The target, a bacterial DSP-PTPase phosphatase fused to NAD+ kinase domain-containing protein: MLEDIKNYYQVNPNIATSGQPTSEQFQVIKNAGYETVINLALPTSDQALANEAAIVTGLGMPYFNIPVVWEAPKLDDVRWFFSVMEALKERKVWVHCAVNKRVSCFVYLYQKYGLNLSEKDARYPMYNIWQPNEIWQHFIFEVGDFYERQKLAND

The starting design, a 67-residue minibinder: MESIKDYLKKKFLAKGATEEEFEKFYKFNPAYFEFLEEHKDEMSEKEKEKIFQQSYDNAMGLDNPDQ

A model of the two together, with the target as the first chain:
Amino acid sequence: MLEDIKNYYQVNPNIATSGQPTSEQFQVIKNAGYETVINLALPTSDQALANEAAIVTGLGMPYFNIPVVWEAPKLDDVRWFFSVMEALKERKVWVHCAVNKRVSCFVYLYQKYGLNLSEKDARYPMYNIWQPNEIWQHFIFEVGDFYERQKLAND
Amino acid sequence: MESIKDYLKKKFLAKGATEEEFEKFYKFNPAYFEFLEEHKDEMSEKEKEKIFQQSYDNAMGLDNPDQ
């Protein structure tokens, strides 16, 4: 069951998020019609599956790892994430990290600035996962400021 | 009905936080607490306990998922 996957959240019909799935749970993800897996956790983290890429690709799904350092997320990580999500806009995508906290923030930013959802709608999935701590809230504001300035420059 | 602020404050103080420490944490992101108050009637006791533990860990710097 998808609901048994750590901190699972269905963002919209095409985007689901979670913490770290088990090896067996990637088969459940595939069977539910997901076409691609994006992992934002470090491959060196204690919760990482050593052979996750092999597991996911062995099920026939492309696999992307954009490793986001918990204490130091970077704008460039978000820009990579946006690029991958744009390429996958027509597909069902599963996005995970260790506990869904990093992913919830990245998906918030994508919904707000990539899909132009309202602040309230974009933050709703993230707030169902956690309140971002000081580092992550500051990061969200800085990335948001970058995209707001870029938007004004293009108008 | 008990506000989420009052619930969390009681739990923070019981665990040894000061009122000042709680107020600093509470004021950090007002929009989050507005969200919690709007949805408090939909929360189970288990969900409120999870929110307390996450909030406390956040306030104390204990929330790194890679450790």

The site had two parts. The binder's helices lay along a stretch of the target that included Y124, Y127, W130, Q131, N133 and Q137, while its tail reached a patch around target W70, V99, K101 and R102. Structures and binding effects alike were computed, not measured. Each step modified the incumbent, the best design so far, and was judged against it.

Step 1 was Q54R, in the binder's fourth helix, where glutamine hydrogen-bonded to the backbone of target I129. The substitution was predicted to be neutral and was not kept. Arginine bonded to target N7 and the backbones of N128 and I129, but the cost of ordering a long, flexible side chain may have offset those gains.

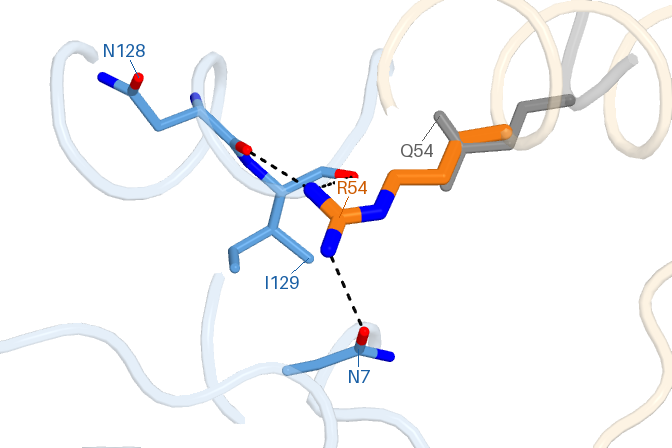
Q54R beside target N7, N128 and I129, with the old side chain gray, the new one orange and target residues blue. These views use one predicted model apiece and draw its polar contacts as dashes; the discussion ignores those that don't recur across predictions.

Step 2, D63R, reversed the charge of a tail residue that hydrogen-bonded to target N133. The variant underperformed in silico. Arginine found no lasting partner, and binder N64 let go of target W70 and E71. A positive charge probably sat poorly near target K101.

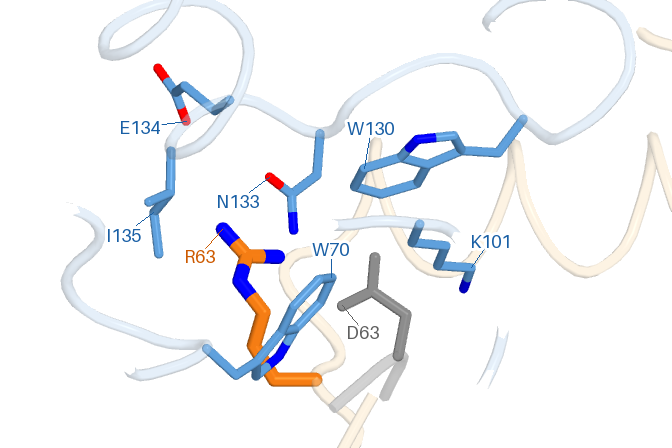
D63R with target W70, K101, W130 and N133.

Step 3, F28P, removed a second-helix ring that rested against target N133, E134 and Q137. The modelled interface improved greatly, making this the incumbent. Proline made no persistent contact, but binder N29 gained a hydrogen bond to target Q131. Removing the bulky ring may have let its neighbour settle better.

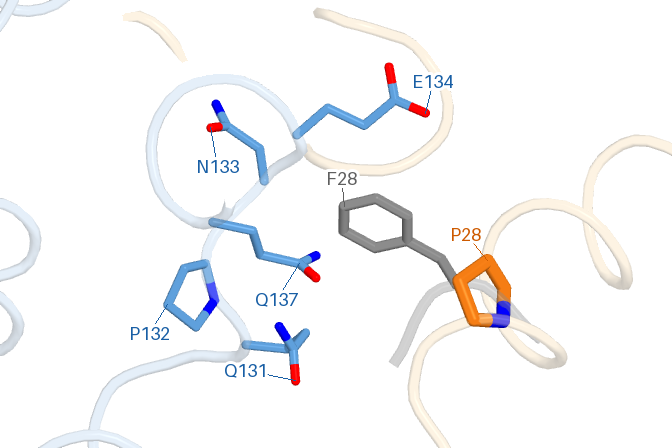
F28P with target Q131, N133, E134 and Q137.

In step 4, P65E replaced a tail proline nestled against target W70 and V99. It was predicted to be deleterious. Glutamate kept those contacts and added a salt bridge to target R102 and a hydrogen bond to the K101 backbone, while binder D63 traded its bond to target N133 for a salt bridge with K101. Burying a charge and loosening the tail may have cost more than the new pairings returned.

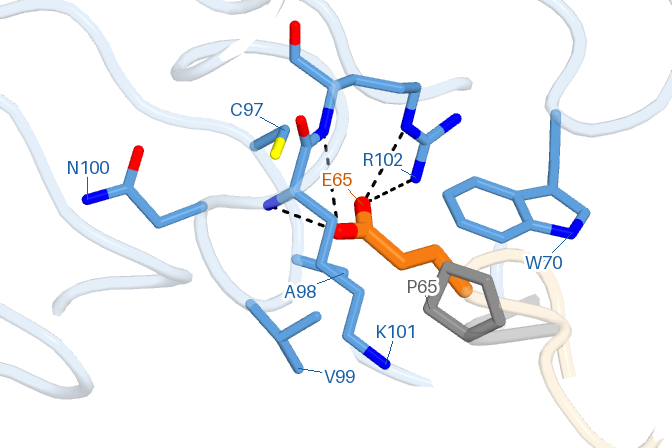
P65E with target W70, V99, K101 and R102.

Step 5 made Y32V in the third helix, where tyrosine lay across target Y127, W130 and Q131. The modelled interface deteriorated sharply. The variant could not be placed reliably on the target, suggesting that the broad ring was an anchor that a short, branched valine could not replace.

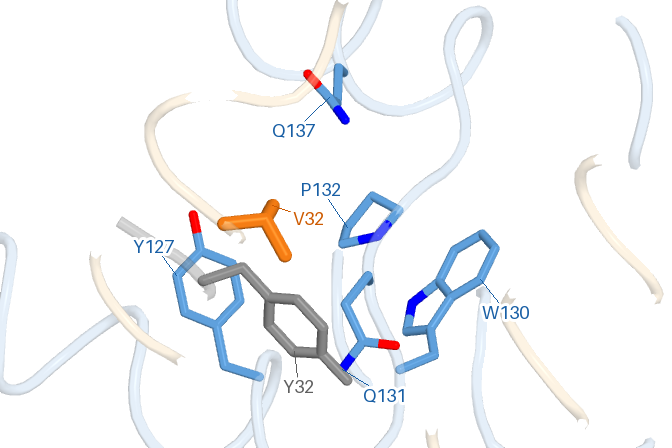
Y32V with target Y127, W130 and Q131.

Step 6, Q54S, shortened a glutamine that by then only grazed target I129. Predicted to be beneficial, it joined F28P in the incumbent. Serine brushed target K101, I129 and W130, and binder K50 lost a hydrogen bond to target N7. The contacts did not explain the gain.

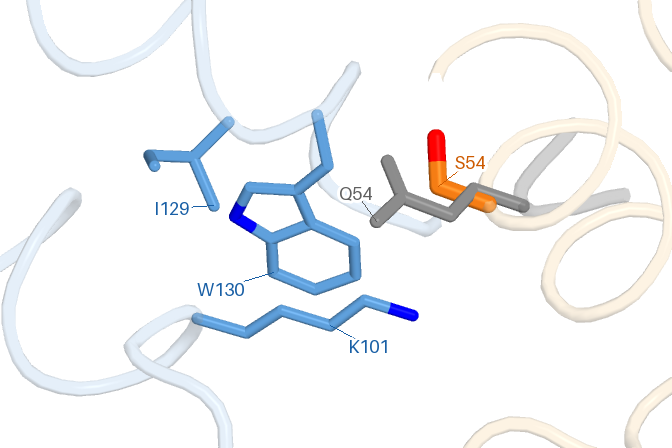
Q54S with target K101, I129 and W130.

Step 7 tried P65R, replacing the proline that now sat against target W70, A98 and V99. It was predicted to be tolerated, and the incumbent stayed. Arginine only skimmed W70, but binder Q67 moved against that ring, perhaps compensating for the lost packing.

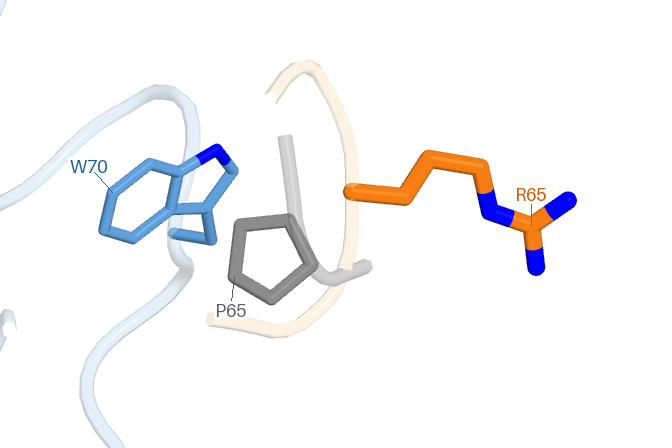
P65R near target W70, with the old binder laid onto the new pose.

Step 8 combined Y32H/I51W/P65Y. The tyrosine had covered target Y127, W130 and Q131, the isoleucine had scarcely reached Y127, and the proline had met W70, A98 and V99. The combination was predicted to be severely damaging. Histidine made hydrogen bonds but left target W130, while the new tryptophan and tyrosine both found packing partners. Binder N58 and D63 lost their hydrogen bonds to the target, so the added bulk may have disturbed the fit, though no single substitution could be blamed.

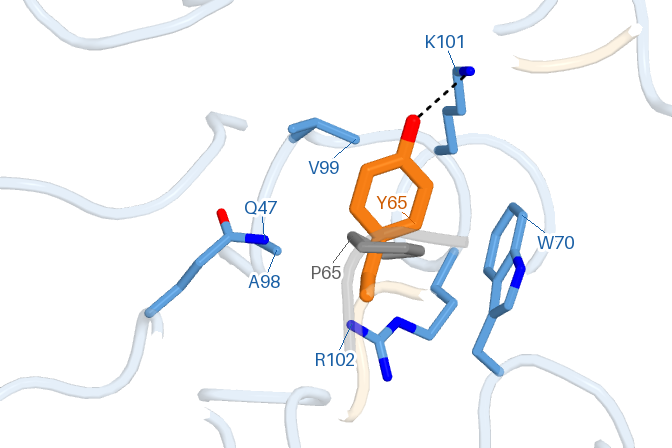
P65Y with target W70, A98, V99 and K101.

Step 9, F25W/H39Y/D66L, changed a phenylalanine touching target Q131, a histidine touching Y124 and an aspartate salt-bridged to R102. It underperformed by a wide margin in silico. Tyrosine stayed on target Y124, but tryptophan lost Q131, and leucine lay against D46 with no charge to offer R102. Either loss could have contributed.

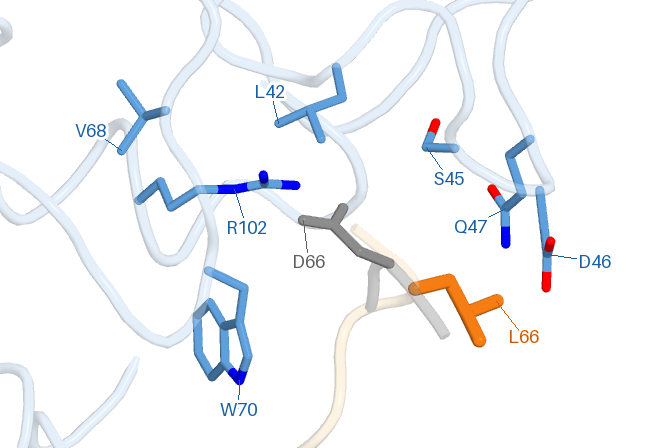
D66L with target S45, D46 and R102.

Step 10 was P28E/E47K/N58V. The first two positions had no regular target partner, while the asparagine bonded to the backbone of target Q131 and touched N133. The trio outperformed the incumbent in silico and replaced it. Glutamate stayed free, lysine hydrogen-bonded to target N128, and valine settled against W130 and N133. A compact hydrophobic group plausibly suited the tryptophan surface, but the three effects were not separated.

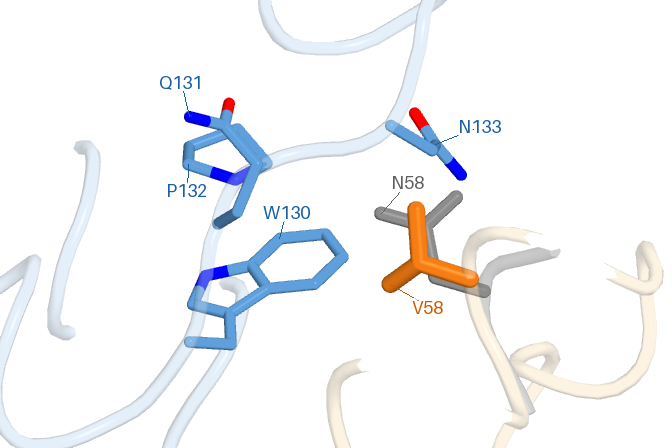
N58V with target W130, Q131 and N133.

Step 11, Q67V, altered the binder's terminal residue, which lightly touched target E71. The modelled interface was essentially unchanged, so glutamine stayed. Valine held no contact, as might be expected at a loose chain end.

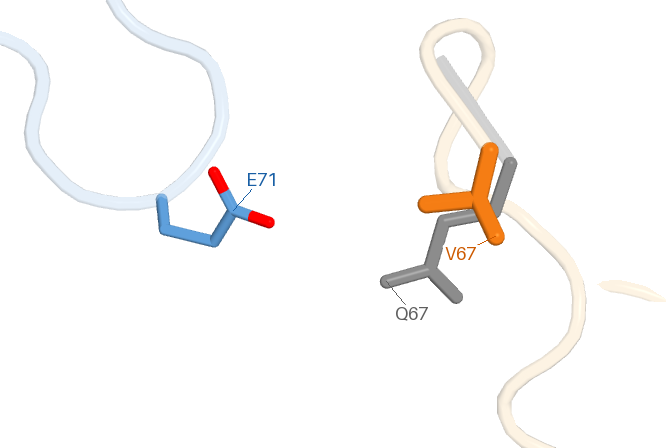
Q67V near target E71.

In step 12, E42S trimmed a third-helix glutamate that just reached target Y124. It was predicted to be neutral and was not adopted. Serine did not engage the target. The salt bridge from binder D66 to target R102 also disappeared, hinting that this pairing was dispensable.

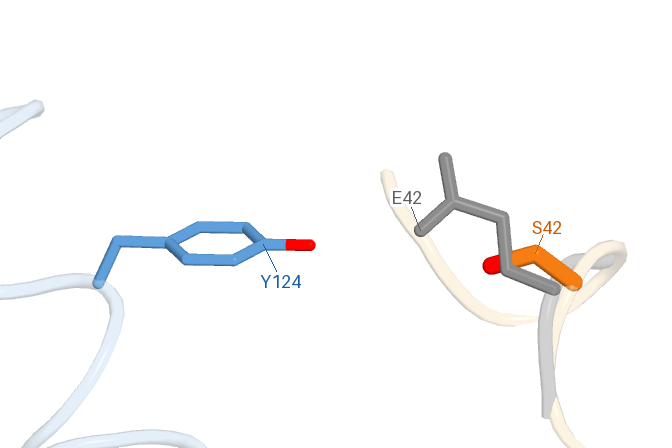
E42S near target Y124.

Step 13, V58Y, enlarged the valine seated against target W130 and N133. This was predicted to be strongly deleterious. Tyrosine hydrogen-bonded to target Q137 and touched Q131 and N133, but left W130, and binder F25 lost its contact with Q131. The ring was probably too large for the space.

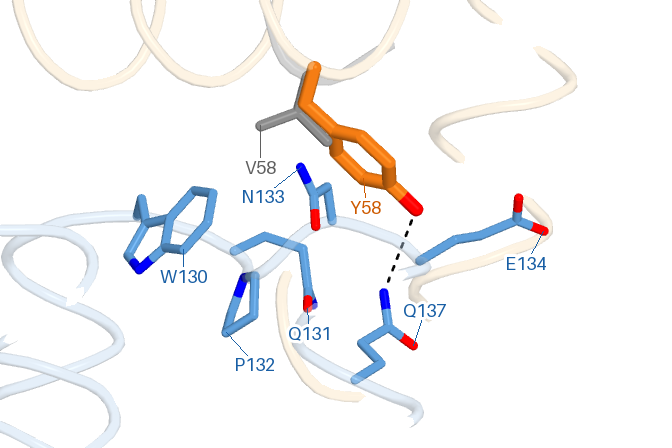
V58Y with target W130, Q131, N133 and Q137.

Step 14 introduced F35L/N64I/P65S. The phenylalanine had leaned on target Y124 and Y127, the asparagine had engaged W70 and E71, and the proline had met Q47, W70 and V99. The modelled interface deteriorated. Leucine kept both target tyrosines and reached K120 and R123, but the two new tail residues made only glancing contact. A looser hold on target W70 was one possible cause.

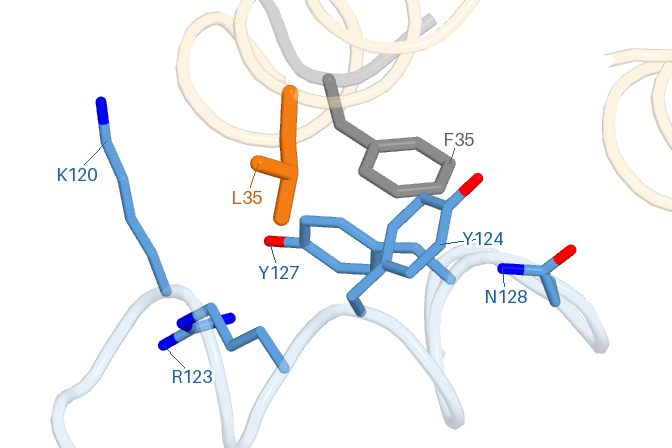
F35L with target K120, R123, Y124 and Y127.

Step 15, A17M/V58N/P65E, changed a loop alanine with no target partner, the valine on target W130 and N133, and the proline on W70 and V99. In silico, it underperformed heavily. Methionine stayed unengaged, asparagine exchanged W130 packing for hydrogen bonds to the target backbone, and glutamate again paired with target R102. P65E alone had been unfavorable in an earlier incumbent, and losing the valine may have compounded that.

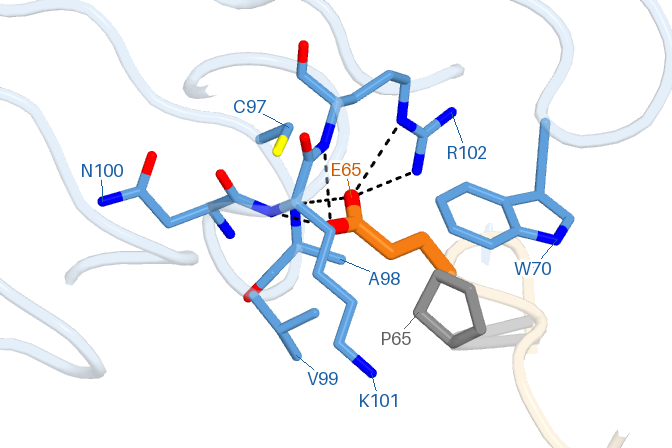
P65E with target W70, A98, V99, K101 and R102.

Step 16 was N29L, at a loop asparagine that hydrogen-bonded to target Q131 and Q137. The substitution was predicted to be highly damaging. Leucine rested against both glutamines and target Y127, but its side chain could form neither bond. Since the two residues are similar in size, the polar amide was probably what mattered.

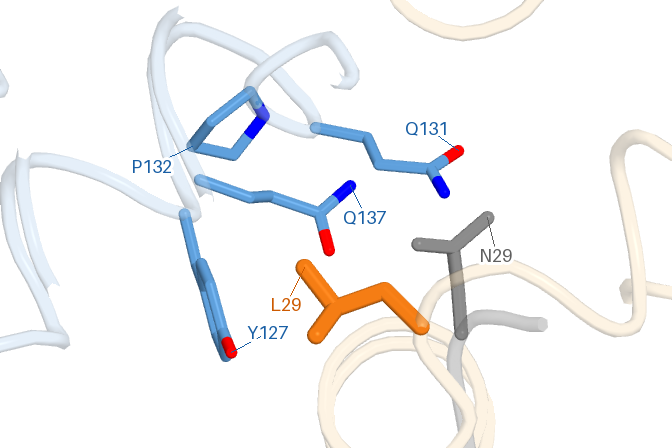
N29L with target Y127, Q131 and Q137.

Step 17 rewrote the tail with D63S/D66S/Q67Y, where the aspartates had paired with target N133 and R102, respectively, and the glutamine had grazed E71. The set was predicted to be deleterious. Both pairings vanished, and although binder S66 and Y67 met target V99 and W70, binder P65 lost those same partners. The tail apparently rearranged without recovering what it gave up.

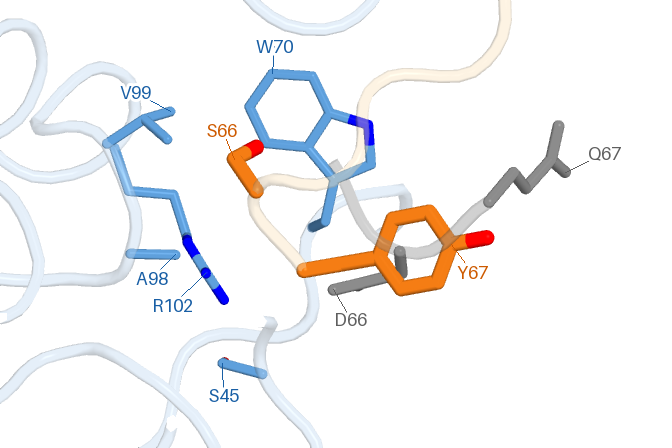
Q67Y and D66S with target W70, V99 and R102, the old binder laid onto the new pose.

Step 18 was S54D/V58Q/N64T. The serine had brushed target I129 and W130, the valine had sat on W130 and N133, and the asparagine had held W70 and E71. This variant underperformed in silico. Aspartate hardly reached the target, glutamine bonded to the Q131 backbone but left W130, and threonine bonded through its own backbone to target K101. Binder Y32 also slipped off W130, so reduced packing on both target tryptophans may have been responsible.

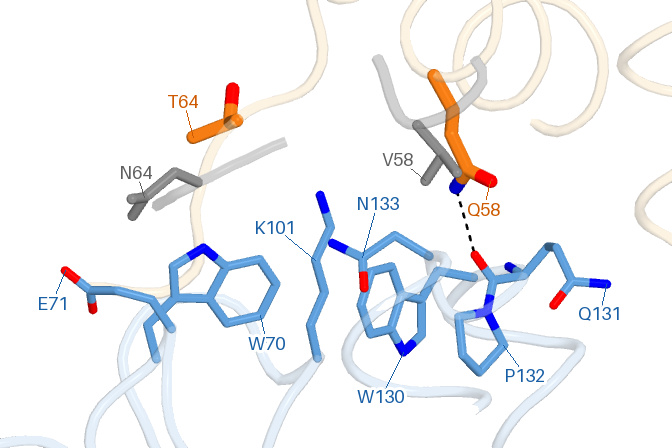
V58Q and N64T with target W70, K101, W130 and Q131.

Step 19, A31S/K47S/D66E, changed an alanine at the edge of target R123 and Y127, the lysine bonded to N128 and the aspartate paired with R102. Together they were predicted to be tolerated, leaving the incumbent in place. Binder S31 remained peripheral and S47 lost the N128 bonds, while E66 kept the salt bridge and added a hydrogen bond to target S45. Either the lysine mattered little or the changes offset one another.

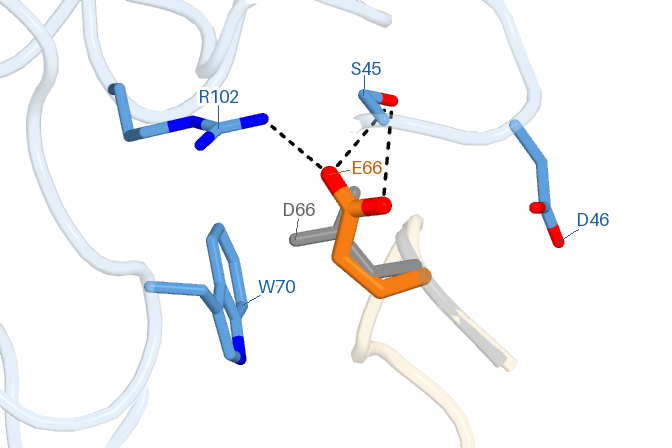
D66E with target S45 and R102.

The best design overall carried F28E/E47K/Q54S/N58V and far outperformed the start in silico, with a confidently modelled interface: MESIKDYLKKKFLAKGATEEEFEKFYKENPAYFEFLEEHKDEMSEKKKEKIFQSSYDVAMGLDNPDQ

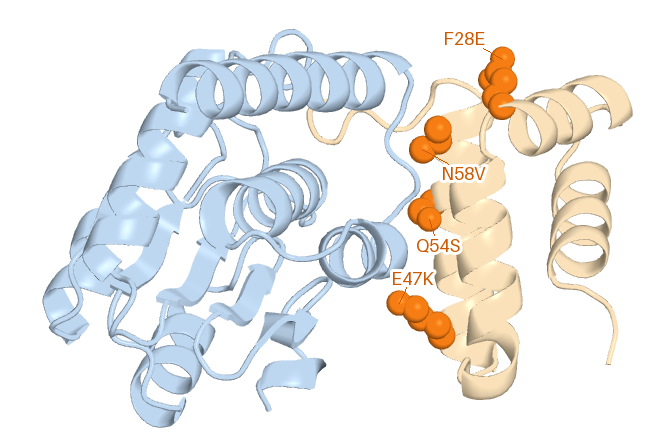
The final complex, with the target pale blue, the binder pale orange and side chains that differ from the start as orange spheres.

For this target, the predictions favored a binder centred on three positions: a broad aromatic at 32 across target Y127, W130 and Q131, an amide at 29 bonding to target Q131 and Q137, and a compact hydrophobic residue at 58 beside target W130. Single substitutions at each were predicted to be very costly, although valine's advantage over asparagine at 58 was seen only in combinations. Around them, binder F25 touched target Q131, binder F35 and H39 covered target Y124, and binder E34 and E38 formed salt bridges with target R123 and K120, though none of these was tested alone. Serine was preferred at binder position 54, and position 28 did better without its phenylalanine.

In the binder's tail, the predictions favored D63 bonding to target N133, with N64 and P65 against target W70. Position 65 also accepted arginine, either acid appeared to serve at 66, and position 67 tolerated valine. The things to avoid were valine at 32, leucine at 29, a large ring at 58, arginine at 63 and glutamate at 65, even when the replacement brought new contacts of its own.